# A helix and a strand against an alpha/beta hydrolase

The starting design is a 65-residue minibinder that lays a helix and a strand against an alpha/beta hydrolase from Mucilaginibacter. All structures here are computer models, and all outcomes are predicted from them rather than measured.

Target: MGINPAKIGIIGFSAGGHLASTAETHYKDALIPNKDNISLRPDFAILMYPVITFGDKTHQGSKDNLIGTTPTQAMVDLYSNEKQVTENTPPTLIIMAQDDGTVPIENAVLFYSALVKNKVKTEMHLYQKGGHGFGIDNRQSPDKWFDWCKHWLATNGF

Starting design: SKLLEKMLKAILKIIEELRKNPDAIIIVEPPEDDDDDGPFRVKIIIIYRDEDDGKLRIITLTFTN

Computed backbone of the complex, before any changes:
């Protein structure tokens, strides 16, 4: 039986947030053979303090490592993931701290805005404090992002 | 091809294999070193719900350049 009704989610952190958001926006770009017509779309994404844009508010280190130091403008636009959201982009949860000193908050805000504009199911949680890279637990808050994930996933049928 | 495209292909291939084979091997690659080594690292977690028992399964991937 090749049918799999399982829900597949992807969670990305920082530069991994860029990779996760690329997977959810570019899954149709035919980067791998798909002779069996199997969906490559993740069913949901959770983005933790993500890099999203390769434009003015990018994290330069991530951009340089992911697409090189001399990308064309076309490549910059193609992988500025806020510009690539469609109505078929899967439901996405975004979590970030507003005091992130490494990745500008506009990365979360731009992507959230694009998701809402395209009527994609989404939610965004912004901690007042946490900085960048707090990982599994933001110890600067009593609110645990796992609980936000659990509740949002349940709300959306995951 | 760019590093991003290589990593993207790997992610999409994992999704394909999970959909083809619900008993597929879970590939777990724990982080060896954290960010103090200085190399560029990308962390991804893939979560899926096993249809047979309803339990959540987790695959953790760390890519380095």
């Amino acid at each position: 039986m090749g049918i799999n009704p399982a829900k597949i989610g992807i969670i990305g952190f920082s530069a991994g947030g860029h990779l996760a958001s690329t997977a959810e926006t570019h899954y149709k770009d035919a980067l791998i053979p798909n002779k069996d017509n199997i969906s490559l779309r993740p069913d949901f994404a959770i983005l933790m303090y993500p890099v999203i844009t390769f434009g003015d508010k990018t994290h330069q280190g991530s951009k340089d490592n992911l697409i090189g130091t001399t990308p064309t403008q076309a490549m910059v636009d193609l992988y500025s993931n806020e510009k690539q959201v469609t109505e078929n982009t899967p439901p996405t949860l975004i979590i970030m701290a507003q005091d992130d000193g490494t990745v500008p908050i506009e990365n979360a805000v731009l992507f959230y805005s694009a998701l809402v504009k395209n009527k994609v199911k989404t939610e965004m949680h912004l901690y007042q404090k946490g900085g960048h890279g707090f990982g599994i637990d933001n110890r600067q808050s009593p609110d645990k992002w796992f609980d936000w994930c659990k509740h949002w996933l349940a709300t959306n049928g995951f | 091809s760019k590093l991003l495209e290589k990593m993207l292909k790997a992610i999409l291939k994992i999704i394909e294999e999970l959909r083809k084979n619900p008993d597929a091997i879970i590939i777990v690659e724990p982080p060896e070193d954290d960010d103090d080594d200085g190399p560029f690292r990308v962390k991804i977690i893939i979560i899926y719900r096993d249809e047979d028992d309803g339990k959540l399964r987790i695959i953790t991937l760390t890519f380095t350049n």

The binder's helix presents a hydrophobic stripe that includes L4, L8, L12 and I15, then ends in R19 and K20, which form salt bridges with target D43 and D36. Its first strand pairs backbone to backbone with target K7, G9 and I11, while binder V42 and I44 lean against the target helix carrying L19. Each variant applies one or two swaps to the working design, the best sequence so far.

## The ends of the helix

If L4A and R19L are engineered into this binder, the target is predicted to find it a far looser partner. Binder L4 normally nestles among target H18, T22, L66, I67 and Y79, while R19 pairs with target D43. Alanine is much smaller than leucine, and leucine cannot form arginine's salt bridge. The variant cannot be placed reliably on the target, and either swap could be responsible.

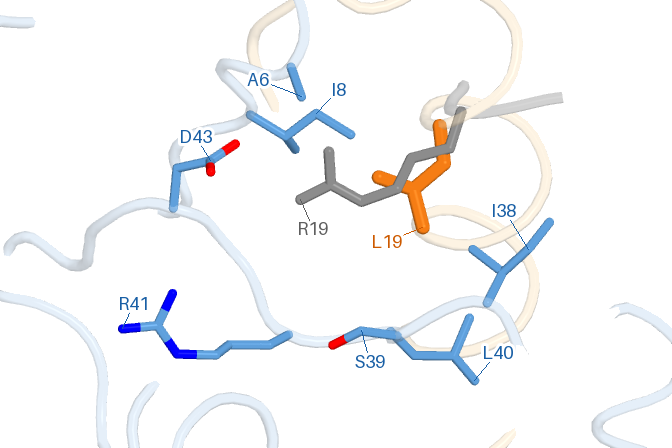
R19L near target I38, S39, R41 and D43, with the old side chain gray, the new one orange and target residues blue. These views use one predicted model apiece and draw its polar contacts as dashes; a bond that most other predictions lack is treated as absent in the text.

The R19K and I46L variant looks like a large step backward in the prediction. Lysine keeps the charge and the hydrogen bond to the backbone of target R41, but loses the bond to S39 and the bridge to D43. Binder position 46 contributes little contact before or after. Arginine's broad, multi-donor tip probably matters here, although the swaps are not separated.

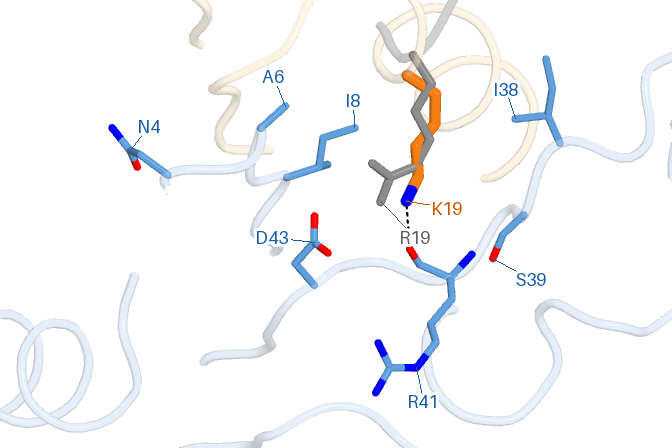
R19K beside target I8, I38, S39, R41 and D43.

## The pairing strand and a binder loop

With R49E, this binder is predicted to grip the target better, and the swap enters the working design. Both residues make the same backbone hydrogen bond with target K7, so the contacts do not explain the gain. One plausible reading is that removing a positive charge near that lysine relieves repulsion.

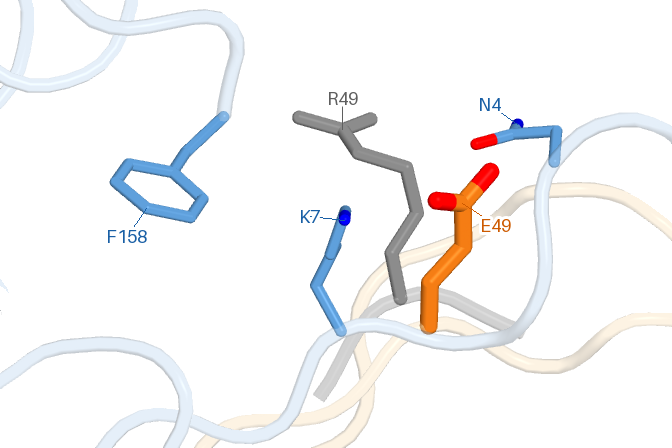
R49E near target N4, K7 and F158.

Modelling V28I against the target places it below the working design. Neither valine nor isoleucine at this binder loop position keeps a lasting contact with the target, leaving the loss unexplained.

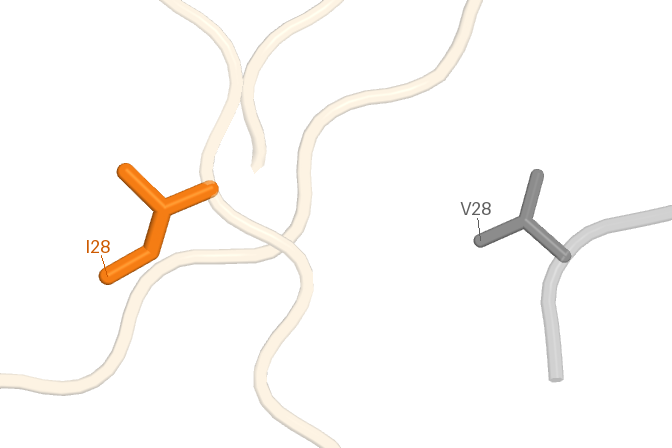
V28I, with the old binder laid onto the new pose and no target residue near enough to draw.

If the binder undergoes K43L and I46Q, its complex is expected to form less readily. Binder L43 retains the contact with target F13 and adds packing and a backbone bond with I11. Binder Q46 meets target A6, where isoleucine only grazed I8 and G9. The whole binder also moves, and its L4 leaves target H18 and T22. New local contacts evidently need not add up to a better interface.

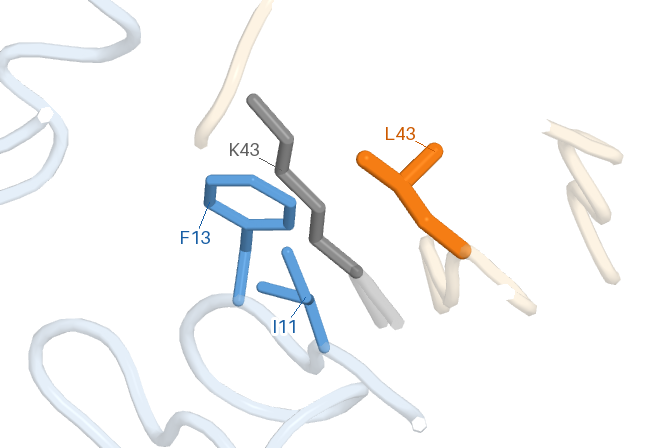
K43L beside target I11 and F13, with the old binder laid onto the new pose.

## The helix's hydrophobic face

If L8M and I25S are built in, the target is predicted to find an essentially unchanged partner, and the working design stays as it is. Methionine keeps leucine's contacts with target T22, A23 and L31 and also reaches L19, while binder position 25 remains off the interface. Binder L4 again loses target H18 and T22, so that loss is not always costly.

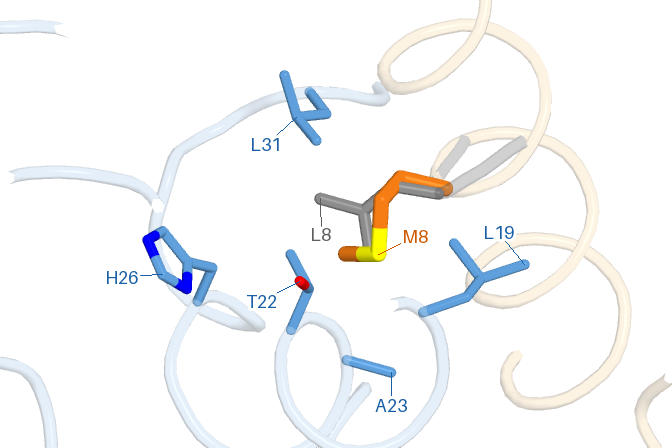
L8M among target L19, T22, A23, H26 and L31.

Honestly, the modelled L4H variant looks like a large step backward. Histidine still touches target L66, I67 and Y79, but gives up H18, T22 and the backbone bond to L66. Binder E5 also loses its hydrogen bond to target Y79. A flat, polar ring seems a poor substitute for leucine in this largely hydrophobic pocket.

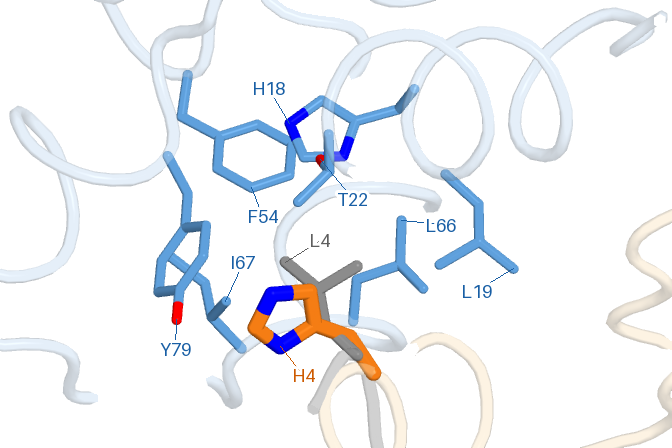
L4H among target H18, T22, L66, I67 and Y79.

## The strand edge and the helix tips

With I47W, the predicted grip on the target is worse. Isoleucine makes a backbone bond with target G9 and rests against I11, whereas tryptophan holds no consistent contact. The binder repositions, and its I26 now pairs with target I11. The bulky ring may be incompatible with the original strand pairing.

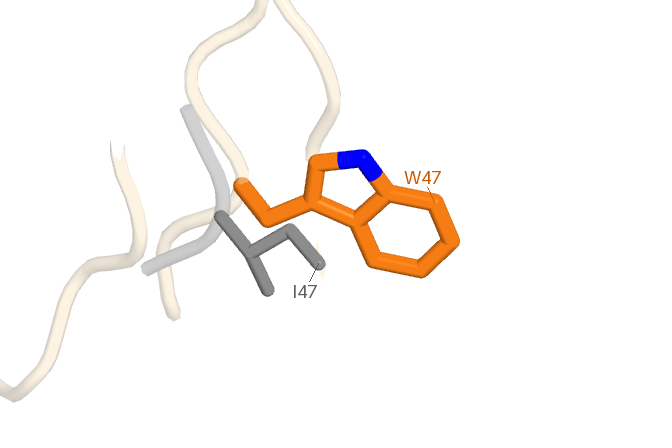
I47W, with the old binder laid onto the new pose and no target residue within drawing range.

Prediction places K20R with E49Y above the working design, and both swaps are carried forward. Arginine preserves lysine's salt bridge with target D36 and contact with I38, and tyrosine preserves the backbone bond with target K7. The new contacts arise nearby: binder Y48 and D50 meet target A6, and binder D52 meets target G2. Closer seating against the target's N-terminus may explain the gain, but neither swap can be credited alone.

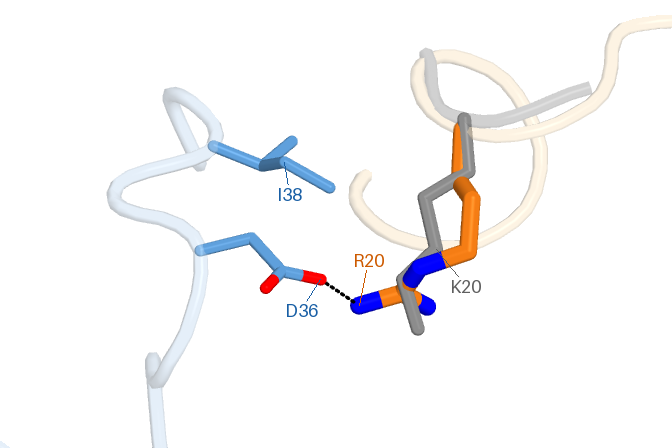
K20R beside target D36 and I38.

If the binder undergoes S1F and L4M, its complex is expected to form far less readily. Unlike serine, binder F1 engages the target, touching I67 and M75 and bonding to the backbone of L66. Binder M4, however, loses leucine's bond to that same backbone along with target H18 and T22, and binder E5 releases target Y79. The resemblance to L4H points toward position 4, without isolating it.

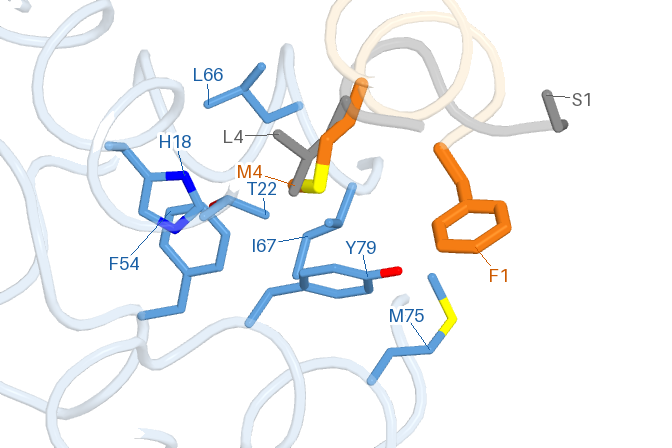
S1F and L4M near target H18, T22, L66, I67, M75 and Y79.

If I44L and E51I are engineered in, the target is predicted to find a looser partner. Leucine keeps target I10, L19 and A20 but misses G16. Binder I51 gains packing with target G2 and N4 and a backbone bond to G2, where glutamate only brushed N4. Altered branching at position 44 may cost more than the loop gains, though the swaps come together.

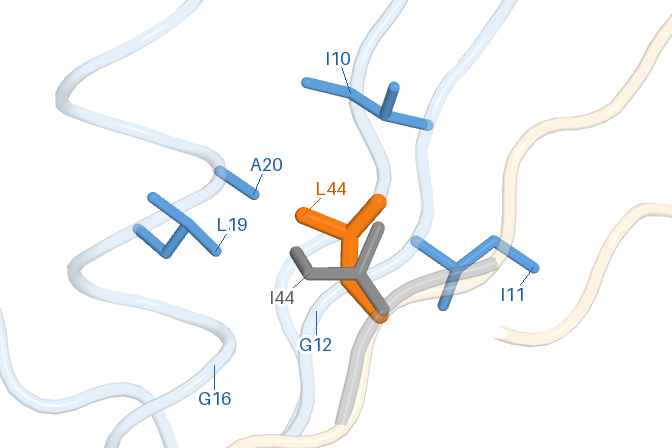
I44L among target I10, G16, L19 and A20.

The R19Q variant looks, by prediction, like a major step backward. Arginine ties together target D43 and the backbones of S39 and R41; with glutamine, no dependable bound arrangement emerges. This swap isolates position 19. Taken with the leucine and lysine variants, it suggests that the site wants arginine's charge, reach and hydrogen bonding together.

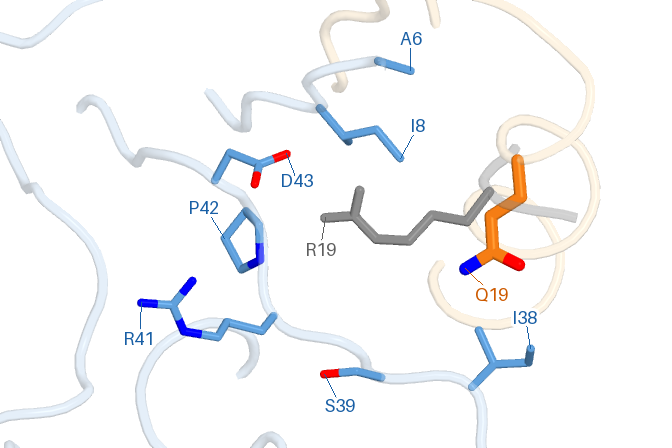
R19Q near target I8, S39, R41 and D43.

## Around the target's strand-to-helix turn

With E29I and P30L, this binder is predicted to grip the target far worse. Both loop positions were previously uninvolved. Now binder I29 bonds to the backbones of target I11 and F13 and lies against I10, G16, L19 and A20, while binder L30 touches target F13. The binder has reoriented, putting I29 in the site its I44 normally fills. A more hydrophobic loop may encourage a competing, poorer arrangement.

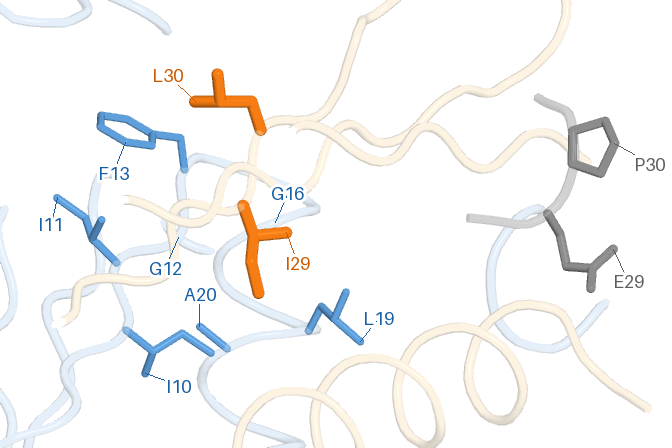
E29I and P30L near target I10, I11, F13 and L19, with the old binder laid onto the new pose.

Modelling K43I with I44H places the variant far below the working design. Binder I43 only skims target F13, against which lysine rested. Histidine retains target I10 and A20 but loses G16 and L19. A polar ring in this hydrophobic site is a likely cause, although position 43 may contribute.

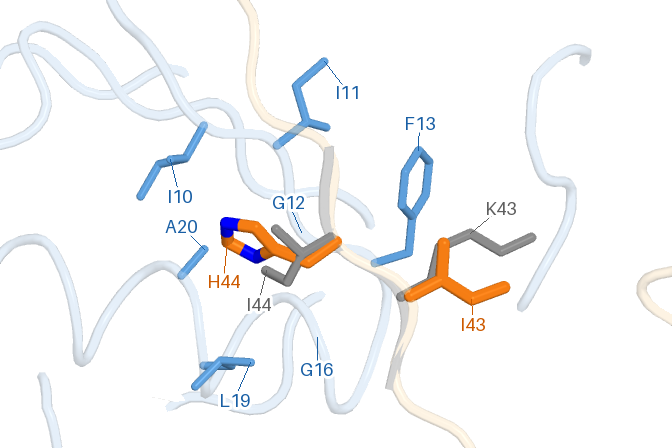
K43I and I44H near target I10, F13, G16, L19 and A20.

## The middle of the helix and strand

If the binder undergoes L12Y and V28I, its complex is expected to form about as readily, and neither swap is kept. Tyrosine retains leucine's contacts with target Y27 and L40, adds A23, A30 and I32, and hydrogen bonds to the backbones of A23, H26 and Y27. Binder position 28 stays clear of the target. Since V28I was unfavorable earlier, this pair alone cannot tell us whether the swaps cancel or are both neutral here.

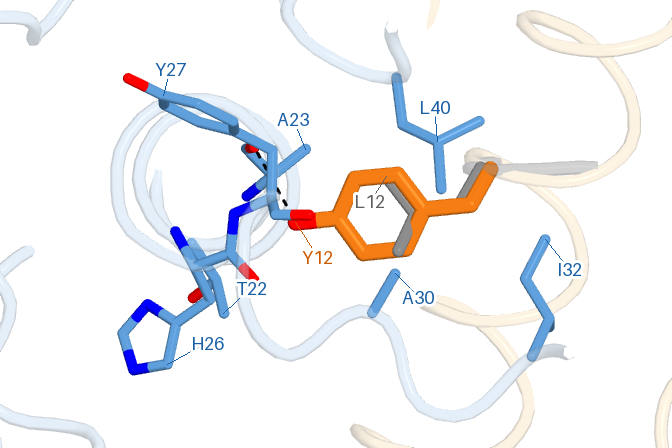
L12Y among target A23, H26, Y27, A30, I32 and L40.

If I45T is introduced, the target is predicted to find this binder a looser partner. The backbone bond with target I11 survives, but side-chain packing with I11 and F13 disappears. Binder K43 and I44 also lose target F13 and G16, respectively. Threonine is beta-branched like isoleucine, so its smaller size or its hydroxyl is the likely problem.

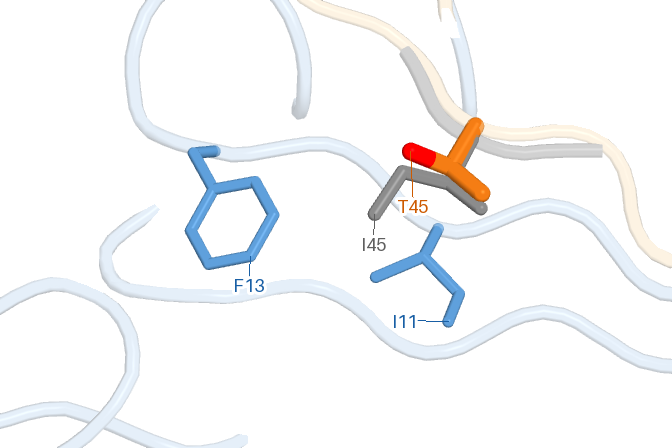
I45T beside target I11 and F13.

Honestly, I45V looks like a wash in the prediction, and it is not adopted. Valine keeps both the backbone bond and the packing with target I11, while giving up F13. Because valine and threonine are similar in size, the comparison suggests that hydrophobic contact with target I11 matters more than reaching F13.

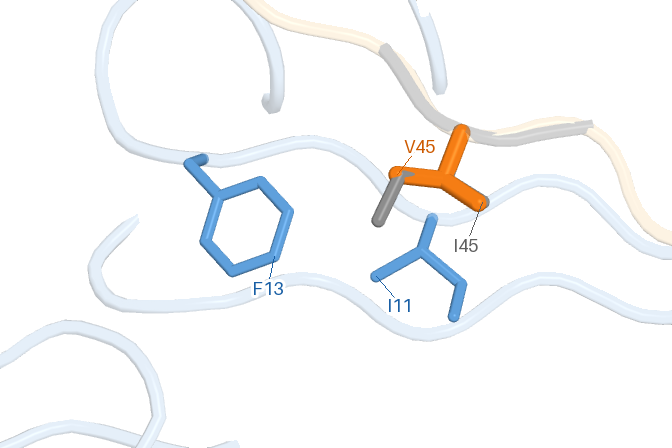
I45V beside target I11 and F13.

With L12Y alone, the predicted grip is about the same, so leucine stays. Tyrosine again adds packing and hydrogen bonds around target A23 and Y27, while binder L4 loses target T22. V28I was therefore apparently not hiding a benefit. The cost of taking a hydroxyl out of water may offset the added contacts.

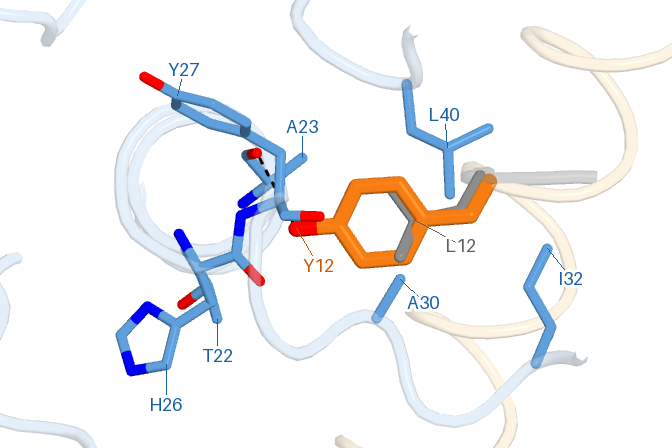
L12Y near target T22, A23, H26, Y27 and L40.

Modelling I44Y against the target places it far below the working design. Tyrosine touches target I10 and L19 but loses isoleucine's contacts with G16 and A20, and binder K43 parts from target F13. Leucine, histidine and tyrosine all miss target G16, which suggests a site closely matched to isoleucine's shape.

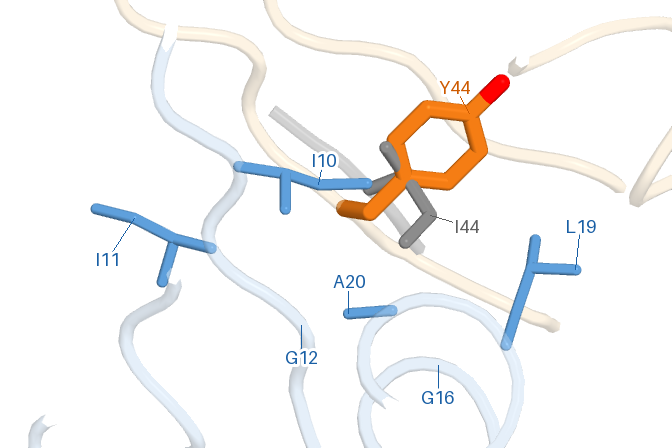
I44Y among target I10, G16, L19 and A20.

## The whole interface

The best design overall carries K20R and R49Y, the latter reached by way of glutamate. It is predicted to bind far better than the starting design, and its interface is modelled with confidence.

Final design: SKLLEKMLKAILKIIEELRRNPDAIIIVEPPEDDDDDGPFRVKIIIIYYDEDDGKLRIITLTFTN

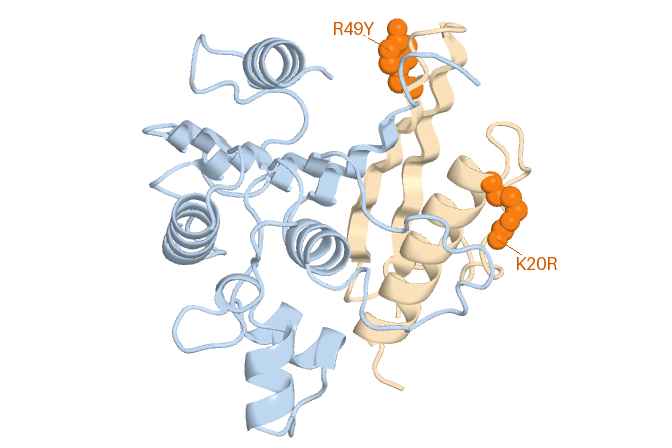
The final complex, with the target pale blue, the binder pale orange and the side chains that differ from the start as orange spheres.

The predictions favor a helix anchored at both ends. Binder position 4 wants leucine in the pocket around target L66, I67 and Y79. Position 19 wants arginine, which reaches target D43 and the neighboring backbone. Between these anchors there is more latitude: variants with methionine at 8 or tyrosine at 12 are tolerated without being improvements.

Along the strand, the predictions favor intact backbone pairing with target K7, G9 and I11, supported by isoleucine at binder positions 44 and 47 and isoleucine or valine at 45. The computed gains come at the rim of the interface, first from replacing binder R49 and then from combining Y49 with R20.

They argue against polar residues at binder positions 4, 44 and 45, bulky rings at 44 and 47, and hydrophobic replacement of the loop pair at 29 and 30. Extra contacts alone do not predict tighter binding, and every variant that moves the binder into a different pose fares worse.